# Fitting a minibinder to a LuxR-like autoinducer-binding domain

An arginine stands out at this site, held in a loop just after a leucine and a threonine, with a long stem that can meet nonpolar side chains and a tip that carries positive charge. It belongs to a transcription factor from Rhodobacterales, a LuxR-like autoinducer-binding domain-containing protein. The binder is a helical miniprotein of 77 residues. All structures and effects described here are computed predictions, plausible but unverified by measurement.

Target sequence: MSTLRETCDSGFALAIHIRLTRPTLLFQTYDPAWSDHYSEHGYMLSDPVVHWGLENTGRVIWDSLADKDPEGVLTAARNFGLHHGWTLALGDRMDKTIAGFTRSDRAHTAEEIDRMTAIMTEIHEMTADFKTWPAAEQDRARRL

Starting binder: NNYKPTKEDEKLYKEASRLYGLYVLKELSEVSSKKEKKIVRLFSAQFAGLLYKAYRQGDPDFVLEFIDFAKRMLAEN

The predicted pose of the binder on its target:
Amino acid sequence: MSTLRETCDSGFALAIHIRLTRPTLLFQTYDPAWSDHYSEHGYMLSDPVVHWGLENTGRVIWDSLADKDPEGVLTAARNFGLHHGWTLALGDRMDKTIAGFTRSDRAHTAEEIDRMTAIMTEIHEMTADFKTWPAAEQDRARRL
Amino acid sequence: NNYKPTKEDEKLYKEASRLYGLYVLKELSEVSSKKEKKIVRLFSAQFAGLLYKAYRQGDPDFVLEFIDFAKRMLAEN
């Protein structure tokens, strides 16, 4: 977690093991102003990054989805300081992990993207059986 | 894509939709906060859309996978 916090100056969001109705774990460090704005406008229904991540596996640069953003979700994100974003999607269609990463000053480098991909792959694999973890361990993980 | 759903496709979609509805209701009963219920509703809308898209475009493997997963999740405590 600390590596992701250090490299994402404008924040990140992790929706881990999305099993048809909700993520098993959900973390986000975006500015609360953006998170509140996103929620108030119901952007999740039209968010091109979420749609892409539910249907695809791999990496996508947010700018490449500009033509698939009819509600202007990515434009609004940029206005809240999320200037350089990309998304990772892992897992099967029935068990997706989707992570969005941003910087305000520059895009992540290929080396940074590879490192973050390795971190998320490990998280996806180690949390596959999260619901069988002792309750204390589950509570600790939800607060990271 | 010019695919036209068959009668078999329609049967599978209807079963998937029924099972998914039961699963969403189970999930809503298991979460207590208004925030968690909103998350379930938003994700379920996305997945309902993906299920319908699979039906319309002739992806029966996704529909069958959806049925199988929903059955397994409904059987768990």
């Amino acid at each position: 977690m600390s590596t992701l916090r250090e490299t994402c100056d404008s924040g990140f969001a992790l929706a881990i093991h999305i099993r048809l109705t909700r993520p098993t774990l959900l973390f986000q460090t975006y500015d609360p102003a953006w998170s509140d704005h996103y929620s108030e406008h119901g952007y999740m229904l039209s968010d091109p990054v979420v749609h892409w991540g539910l249907e695809n596996t791999g990496r996508v640069i947010w700018d490449s989805l500009a033509d698939k953003d009819p509600e202007g979700v990515l434009t609004a994100a940029r206005n809240f300081g999320l200037h350089h974003g990309w998304t990772l999607a892992l897992g099967d269609r029935m068990d997706k992990t989707i992570a969005g990463f941003t910087r305000s000053d520059r895009a992540h480098t290929a080396e940074e993207i590879d490192r973050m991909t390795a971190i998320m792959t490990e998280i996806h694999e180690m949390t596959a059986d999260f619901k069988t973890w002792p309750a204390a361990e589950q509570d600790r993980a939800r607060r990271l | 894509n010019n695919y036209k759903p068959t009668k078999e496709d329609e049967k599978l979609y209807k079963e998937a939709s029924r099972l998914y509805g039961l699963y969403v209701l189970k999930e809503l009963s298991e979460v207590s906060s208004k925030k968690e219920k909103k998350i379930v509703r938003l994700f379920s809308a996305q997945f309902a859309g993906l299920l319908y898209k699979a039906y319309r475009q002739g992806d029966p493997d996704f529909v069958l996978e959806f049925i199988d997963f929903a059955k397994r999740m409904l059987a768990e405590n």

The target presents a loop from I18 to P23, which holds that arginine, R22; a helical patch including M44, L45, L54 and E55; and a second loop bearing R93 and M94. Binder helix 1 lies along the first loop, helix 2 reaches from there to the helical patch, and helix 3 spans both loops. Each variant is compared with the template, the best design so far, from which it is made.

## Helices 1 and 2 around the R22 loop

Here K38E, in binder helix 2, keeps predicted binding about steady. The lysine donates a hydrogen bond to the backbone of target S39, whereas glutamate finds no lasting partner. That bond appears to contribute little, and the template keeps K38.

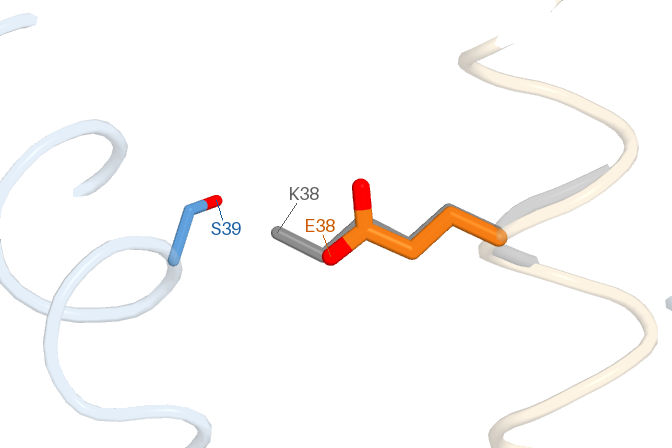
K38E beside target S39, with the old side chain gray, the new one orange and the target blue. In every panel, a dashed line is a polar contact in that particular model; some don't hold up in repeat predictions, and the text doesn't count them.

For F47P, also in helix 2, the predicted call is greatly reduced binding. Phenylalanine rests against target I18, L20 and L54, but the proline variant cannot be placed reliably on the target. Proline lacks the backbone NH that a helix needs, so a distorted helix 2 is a likely cause.

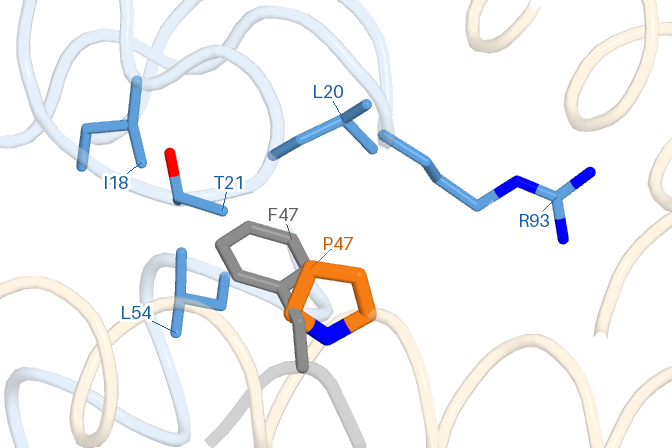
F47P with target I18, L20, T21, L54 and R93.

E30F, in helix 1, receives a neutral computed verdict. Both side chains only graze target R22, which suggests that an aromatic ring has little surface to cover here. The template is unchanged.

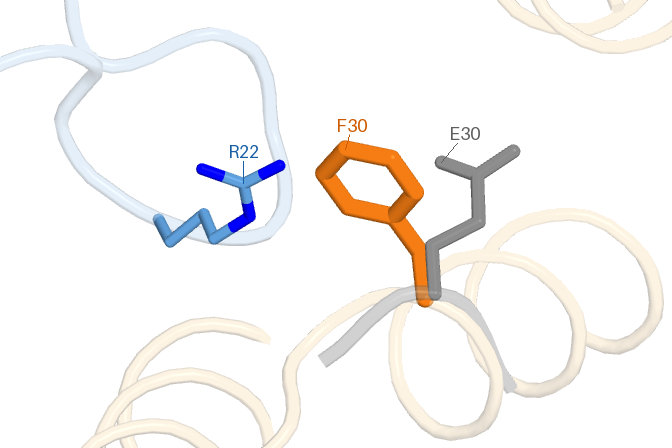
E30F beside target R22.

Here Y20F, in helix 1, raises predicted binding. Tyrosine lies against target L20 and T21 and forms a hydrogen bond with the L20 backbone, while phenylalanine keeps only the nonpolar contact with L20. The hydroxyl may cost more to strip of water than its bond repays. Y20F enters the template.

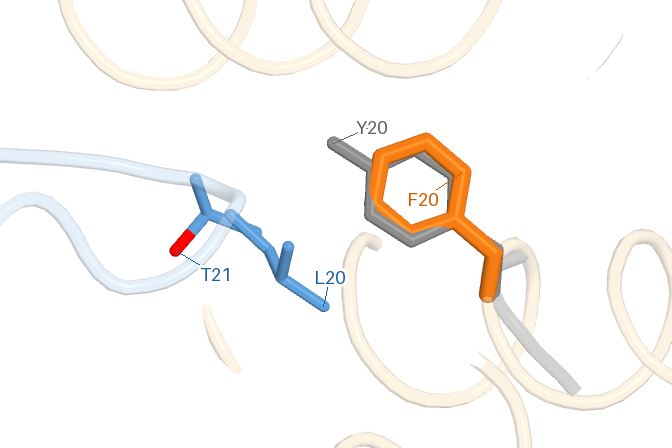
Y20F with target L20 and T21.

## Helix 3 and the R93 loop

For F62E, in helix 3, the prediction is much weaker binding. The ring covers target R93 and M94, whereas glutamate forms a salt bridge with R93 and leaves M94. Binder D59 loses its own bridge to R93, so one ion pair merely replaces another there. Farther away, binder E30 gains a bridge to target R22, while contacts with target S39 and L54 disappear. The new charge apparently cannot make up for the missing nonpolar surface.

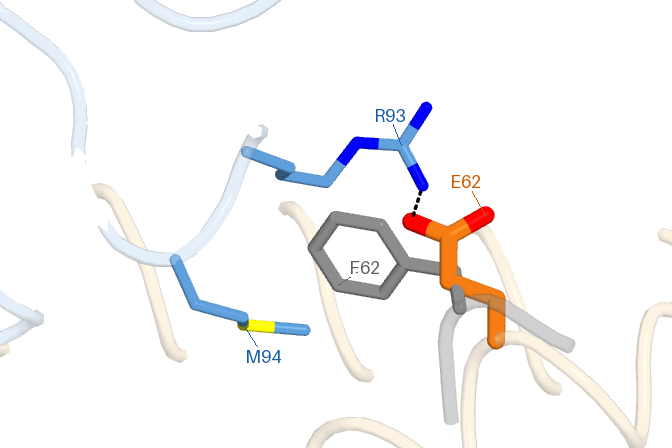
F62E with target R93 and M94.

The computed verdict on F62L is a loss, though a smaller one. Leucine stays against target R93 but also misses M94. Elsewhere, binder Q46 gains contacts with target L45 and H51, and binder L50 leaves target L54. Both substitutions suggest that position 62 needs enough nonpolar reach to cover R93 and M94 together. The template keeps F62.

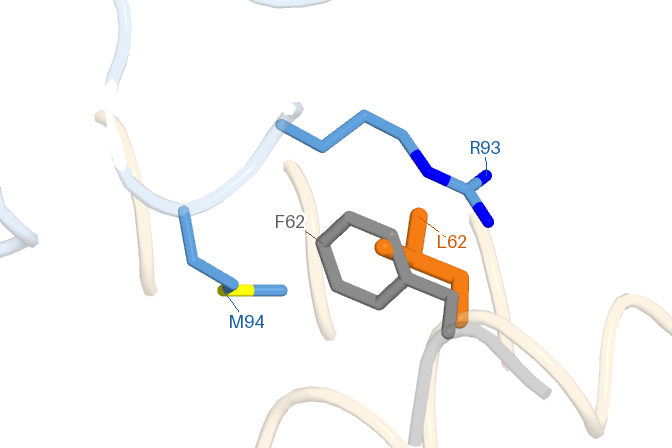
F62L with target R93 and M94.

## The flanks of T21 and R22

Here V40I, in helix 2, leaves predicted binding about level. Either side chain leans on target R22, so the extra carbon finds no new partner. Binder Y23 loses its hydrogen bond to the target R19 backbone and binder I39 parts from R22, with no evident net cost. V40 stays.

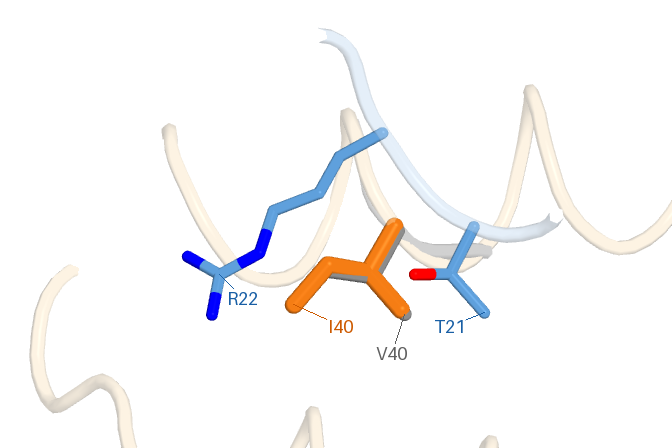
V40I with target T21 and R22.

For V24Q, in helix 1, the predicted call is reduced binding. Valine and glutamine alike only brush target T21. Binder F20 gains contact with T21, while the same Y23 and I39 contacts vanish as in the neutral V40I variant. The contacts therefore do not explain the decline, and V24 is retained.

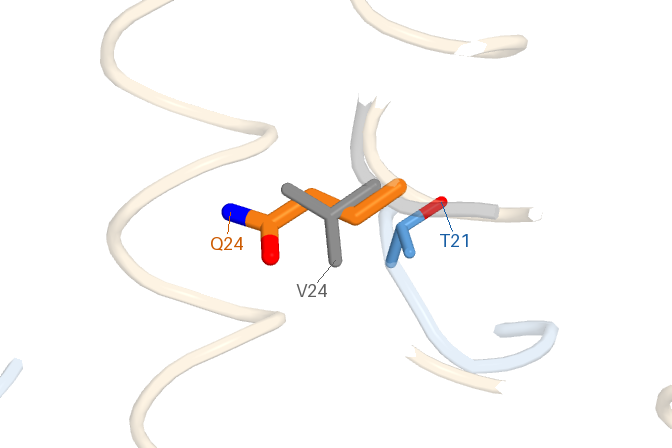
V24Q beside target T21.

## The helical patch and the neighboring loop

The computed verdict on Q46L, in helix 2, is a large gain. In the template, glutamine forms hydrogen bonds to the backbone of target M44 and L45 and touches L54. Leucine instead nestles against all three hydrophobic residues. Burying this surface probably outweighs the lost bonds, even though binder K38 also releases target S39 and binder I39 leaves target R22. Q46L joins Y20F in the template.

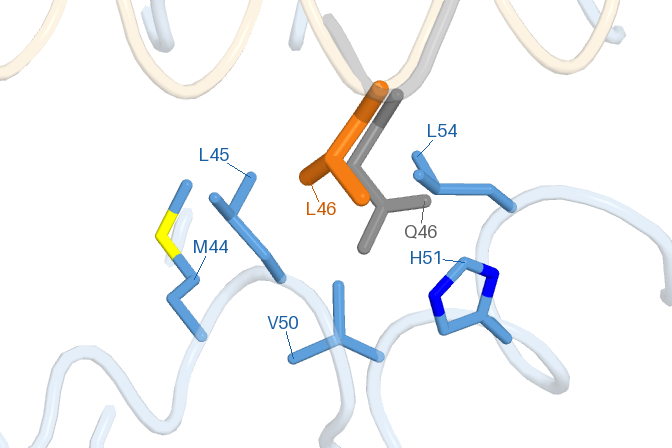
Q46L with target M44, L45, V50, H51 and L54.

Here E27R, in helix 1, sharply lowers predicted binding. Glutamate accepts a hydrogen bond from target T21 and pairs with target R22. Arginine still touches T21 but gives up both polar interactions and sets a positive charge beside R22. Among other shifts, binder E36 gains a salt bridge to R22, evidently without compensating. Lost pairing and repulsion are the likely causes, and E27 stays.

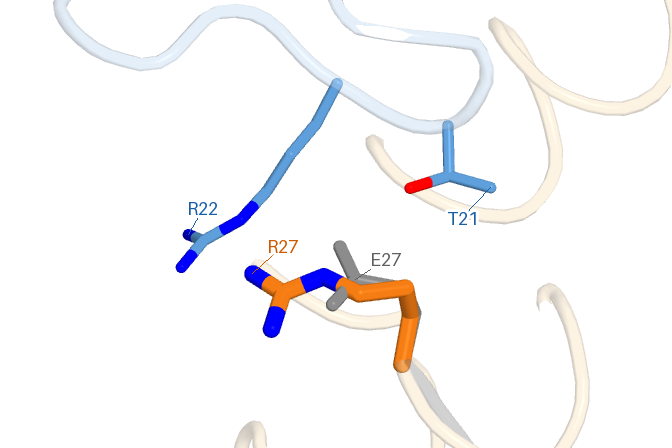
E27R with target T21 and R22.

For L46E, back in helix 2, the prediction is weaker binding. Glutamate keeps contact with target L45 and L54 and adds a hydrogen bond to H51, but loses M44. Placing a carboxylate among hydrophobic residues probably costs more than that bond returns.

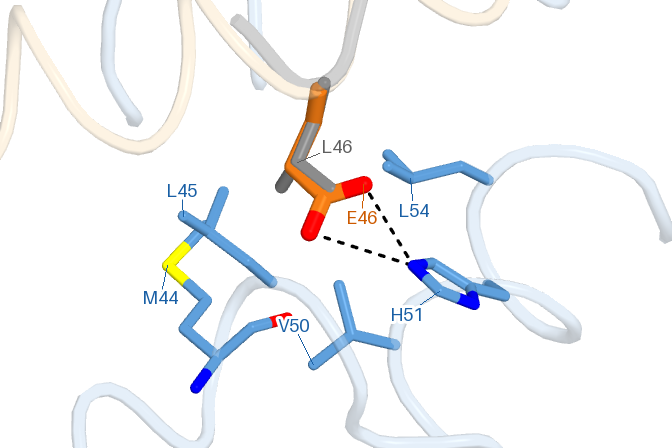
L46E with target M44, L45, V50, H51 and L54.

The computed verdict on L46K is a large loss. Lysine lies along target H51, L54 and E55, making a hydrogen bond to H51 and a salt bridge to E55, but abandons M44 and L45. Glutamine, glutamate and lysine all form polar bonds here and all trail leucine, which points to nonpolar coverage as the main requirement. The template keeps L46.

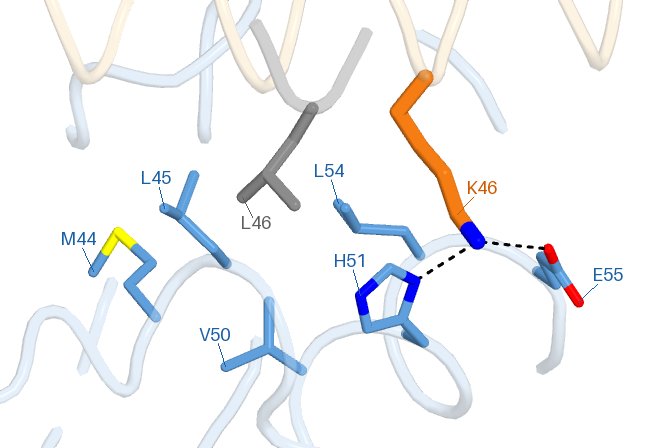
L46K with target M44, L45, V50, H51, L54 and E55.

## The surroundings of target L20

Here F47V, in helix 2, keeps predicted binding roughly steady. Valine retains target L20 but gives up the ring's contacts with I18 and L54. Meanwhile binder F20 reaches target T21 and binder I39 returns to target R22, which may offset the loss. The ring seems dispensable, although valine is not carried forward.

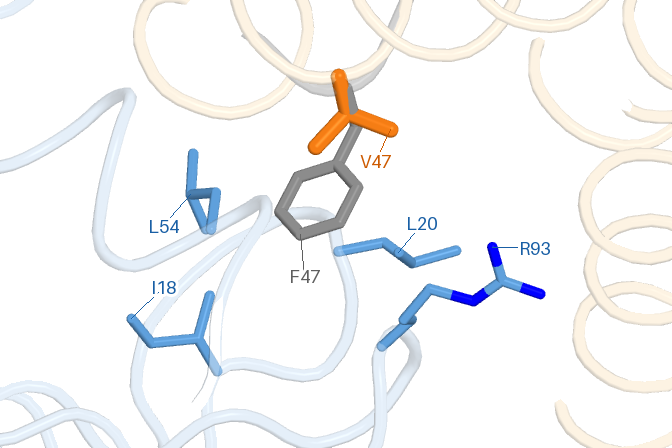
F47V with target I18, L20, L54 and R93.

For S44A, a turn away on the same helix, the predicted call is reduced binding. Serine lightly touches target L20 and T21, alanine skims only L20, and binder L46 gains contact with target V50. These small shifts offer no clear explanation. The template keeps S44.

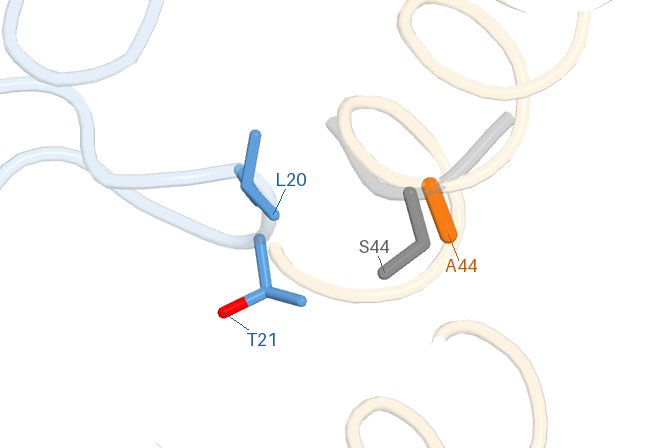
S44A with target L20 and T21.

The computed verdict on F47A is a gain. Of the ring's partners, alanine keeps only target L20. Binder F20 again reaches target T21, while binder Y23 and L50 lose contact with target L20 and L54, respectively. A small residue that favors helices may let helix 2 settle more comfortably. That reading also fits valine, which is smaller than phenylalanine but a poor helix former, and proline, which disrupts helices. F47A enters the template.

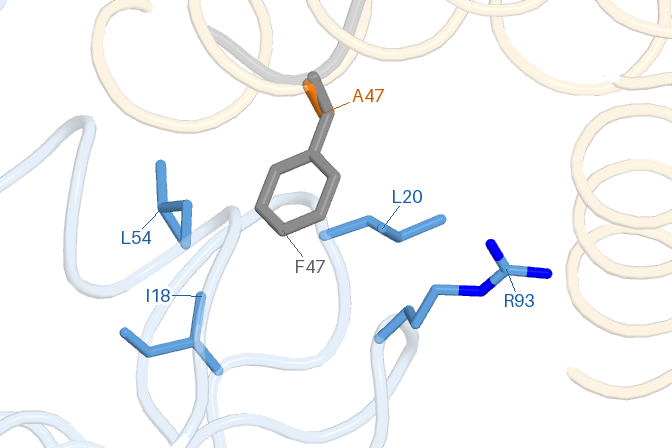
F47A with target I18, L20, L54 and R93.

Here A70N, in helix 3, raises predicted binding. Alanine has no persistent contact with the target, asparagine just reaches target L20, and binder L50 regains target L54. So slight a direct contact hardly explains the gain, which may be indirect. A70N is carried forward.

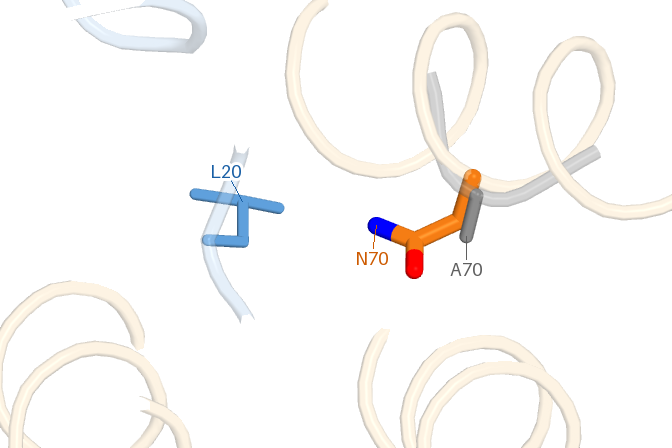
A70N beside target L20.

## The interface as a whole

The best design is Y20F/Q46L/F47A/A70N. It is predicted to bind far better than the starting binder, and its interface is modelled with confidence.

Final binder: NNYKPTKEDEKLYKEASRLFGLYVLKELSEVSSKKEKKIVRLFSALAAGLLYKAYRQGDPDFVLEFIDFNKRMLAEN

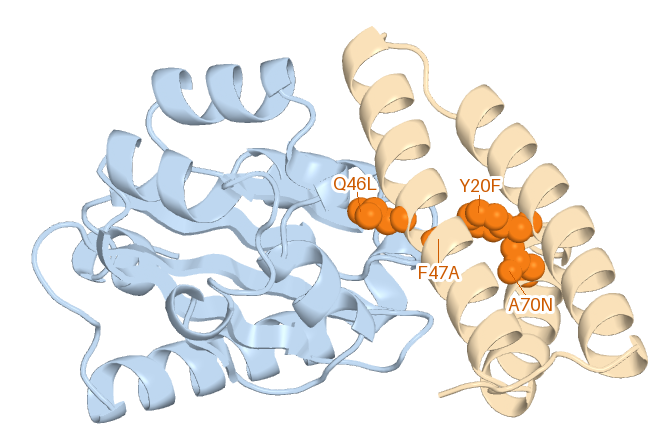
The final complex, with the target pale blue, the binder pale orange and the side chains of Y20F/Q46L/F47A/A70N as orange spheres.

The predictions favor a binder that covers the target's nonpolar patches and complements R22. On the binder, this means leucine at 46 against target M44, L45 and L54, phenylalanine at 62 across target R93 and M94, and glutamate at 27 beside target T21 and R22. Around target L20, they favor phenylalanine over tyrosine at binder position 20, alanine at 47, serine at 44 and asparagine at 70, with valine kept nearby at 24. Binder F43, F66 and F69 also make broad contacts in the model, although no variant tests them.

The predictions disfavor proline at 47 in helix 2, a positive charge at 27, and polar or charged replacements for the hydrophobic side chains at 46 and 62, even when these add a hydrogen bond or salt bridge. The mutations tried at binder positions 30, 38 and 40 make little predicted difference.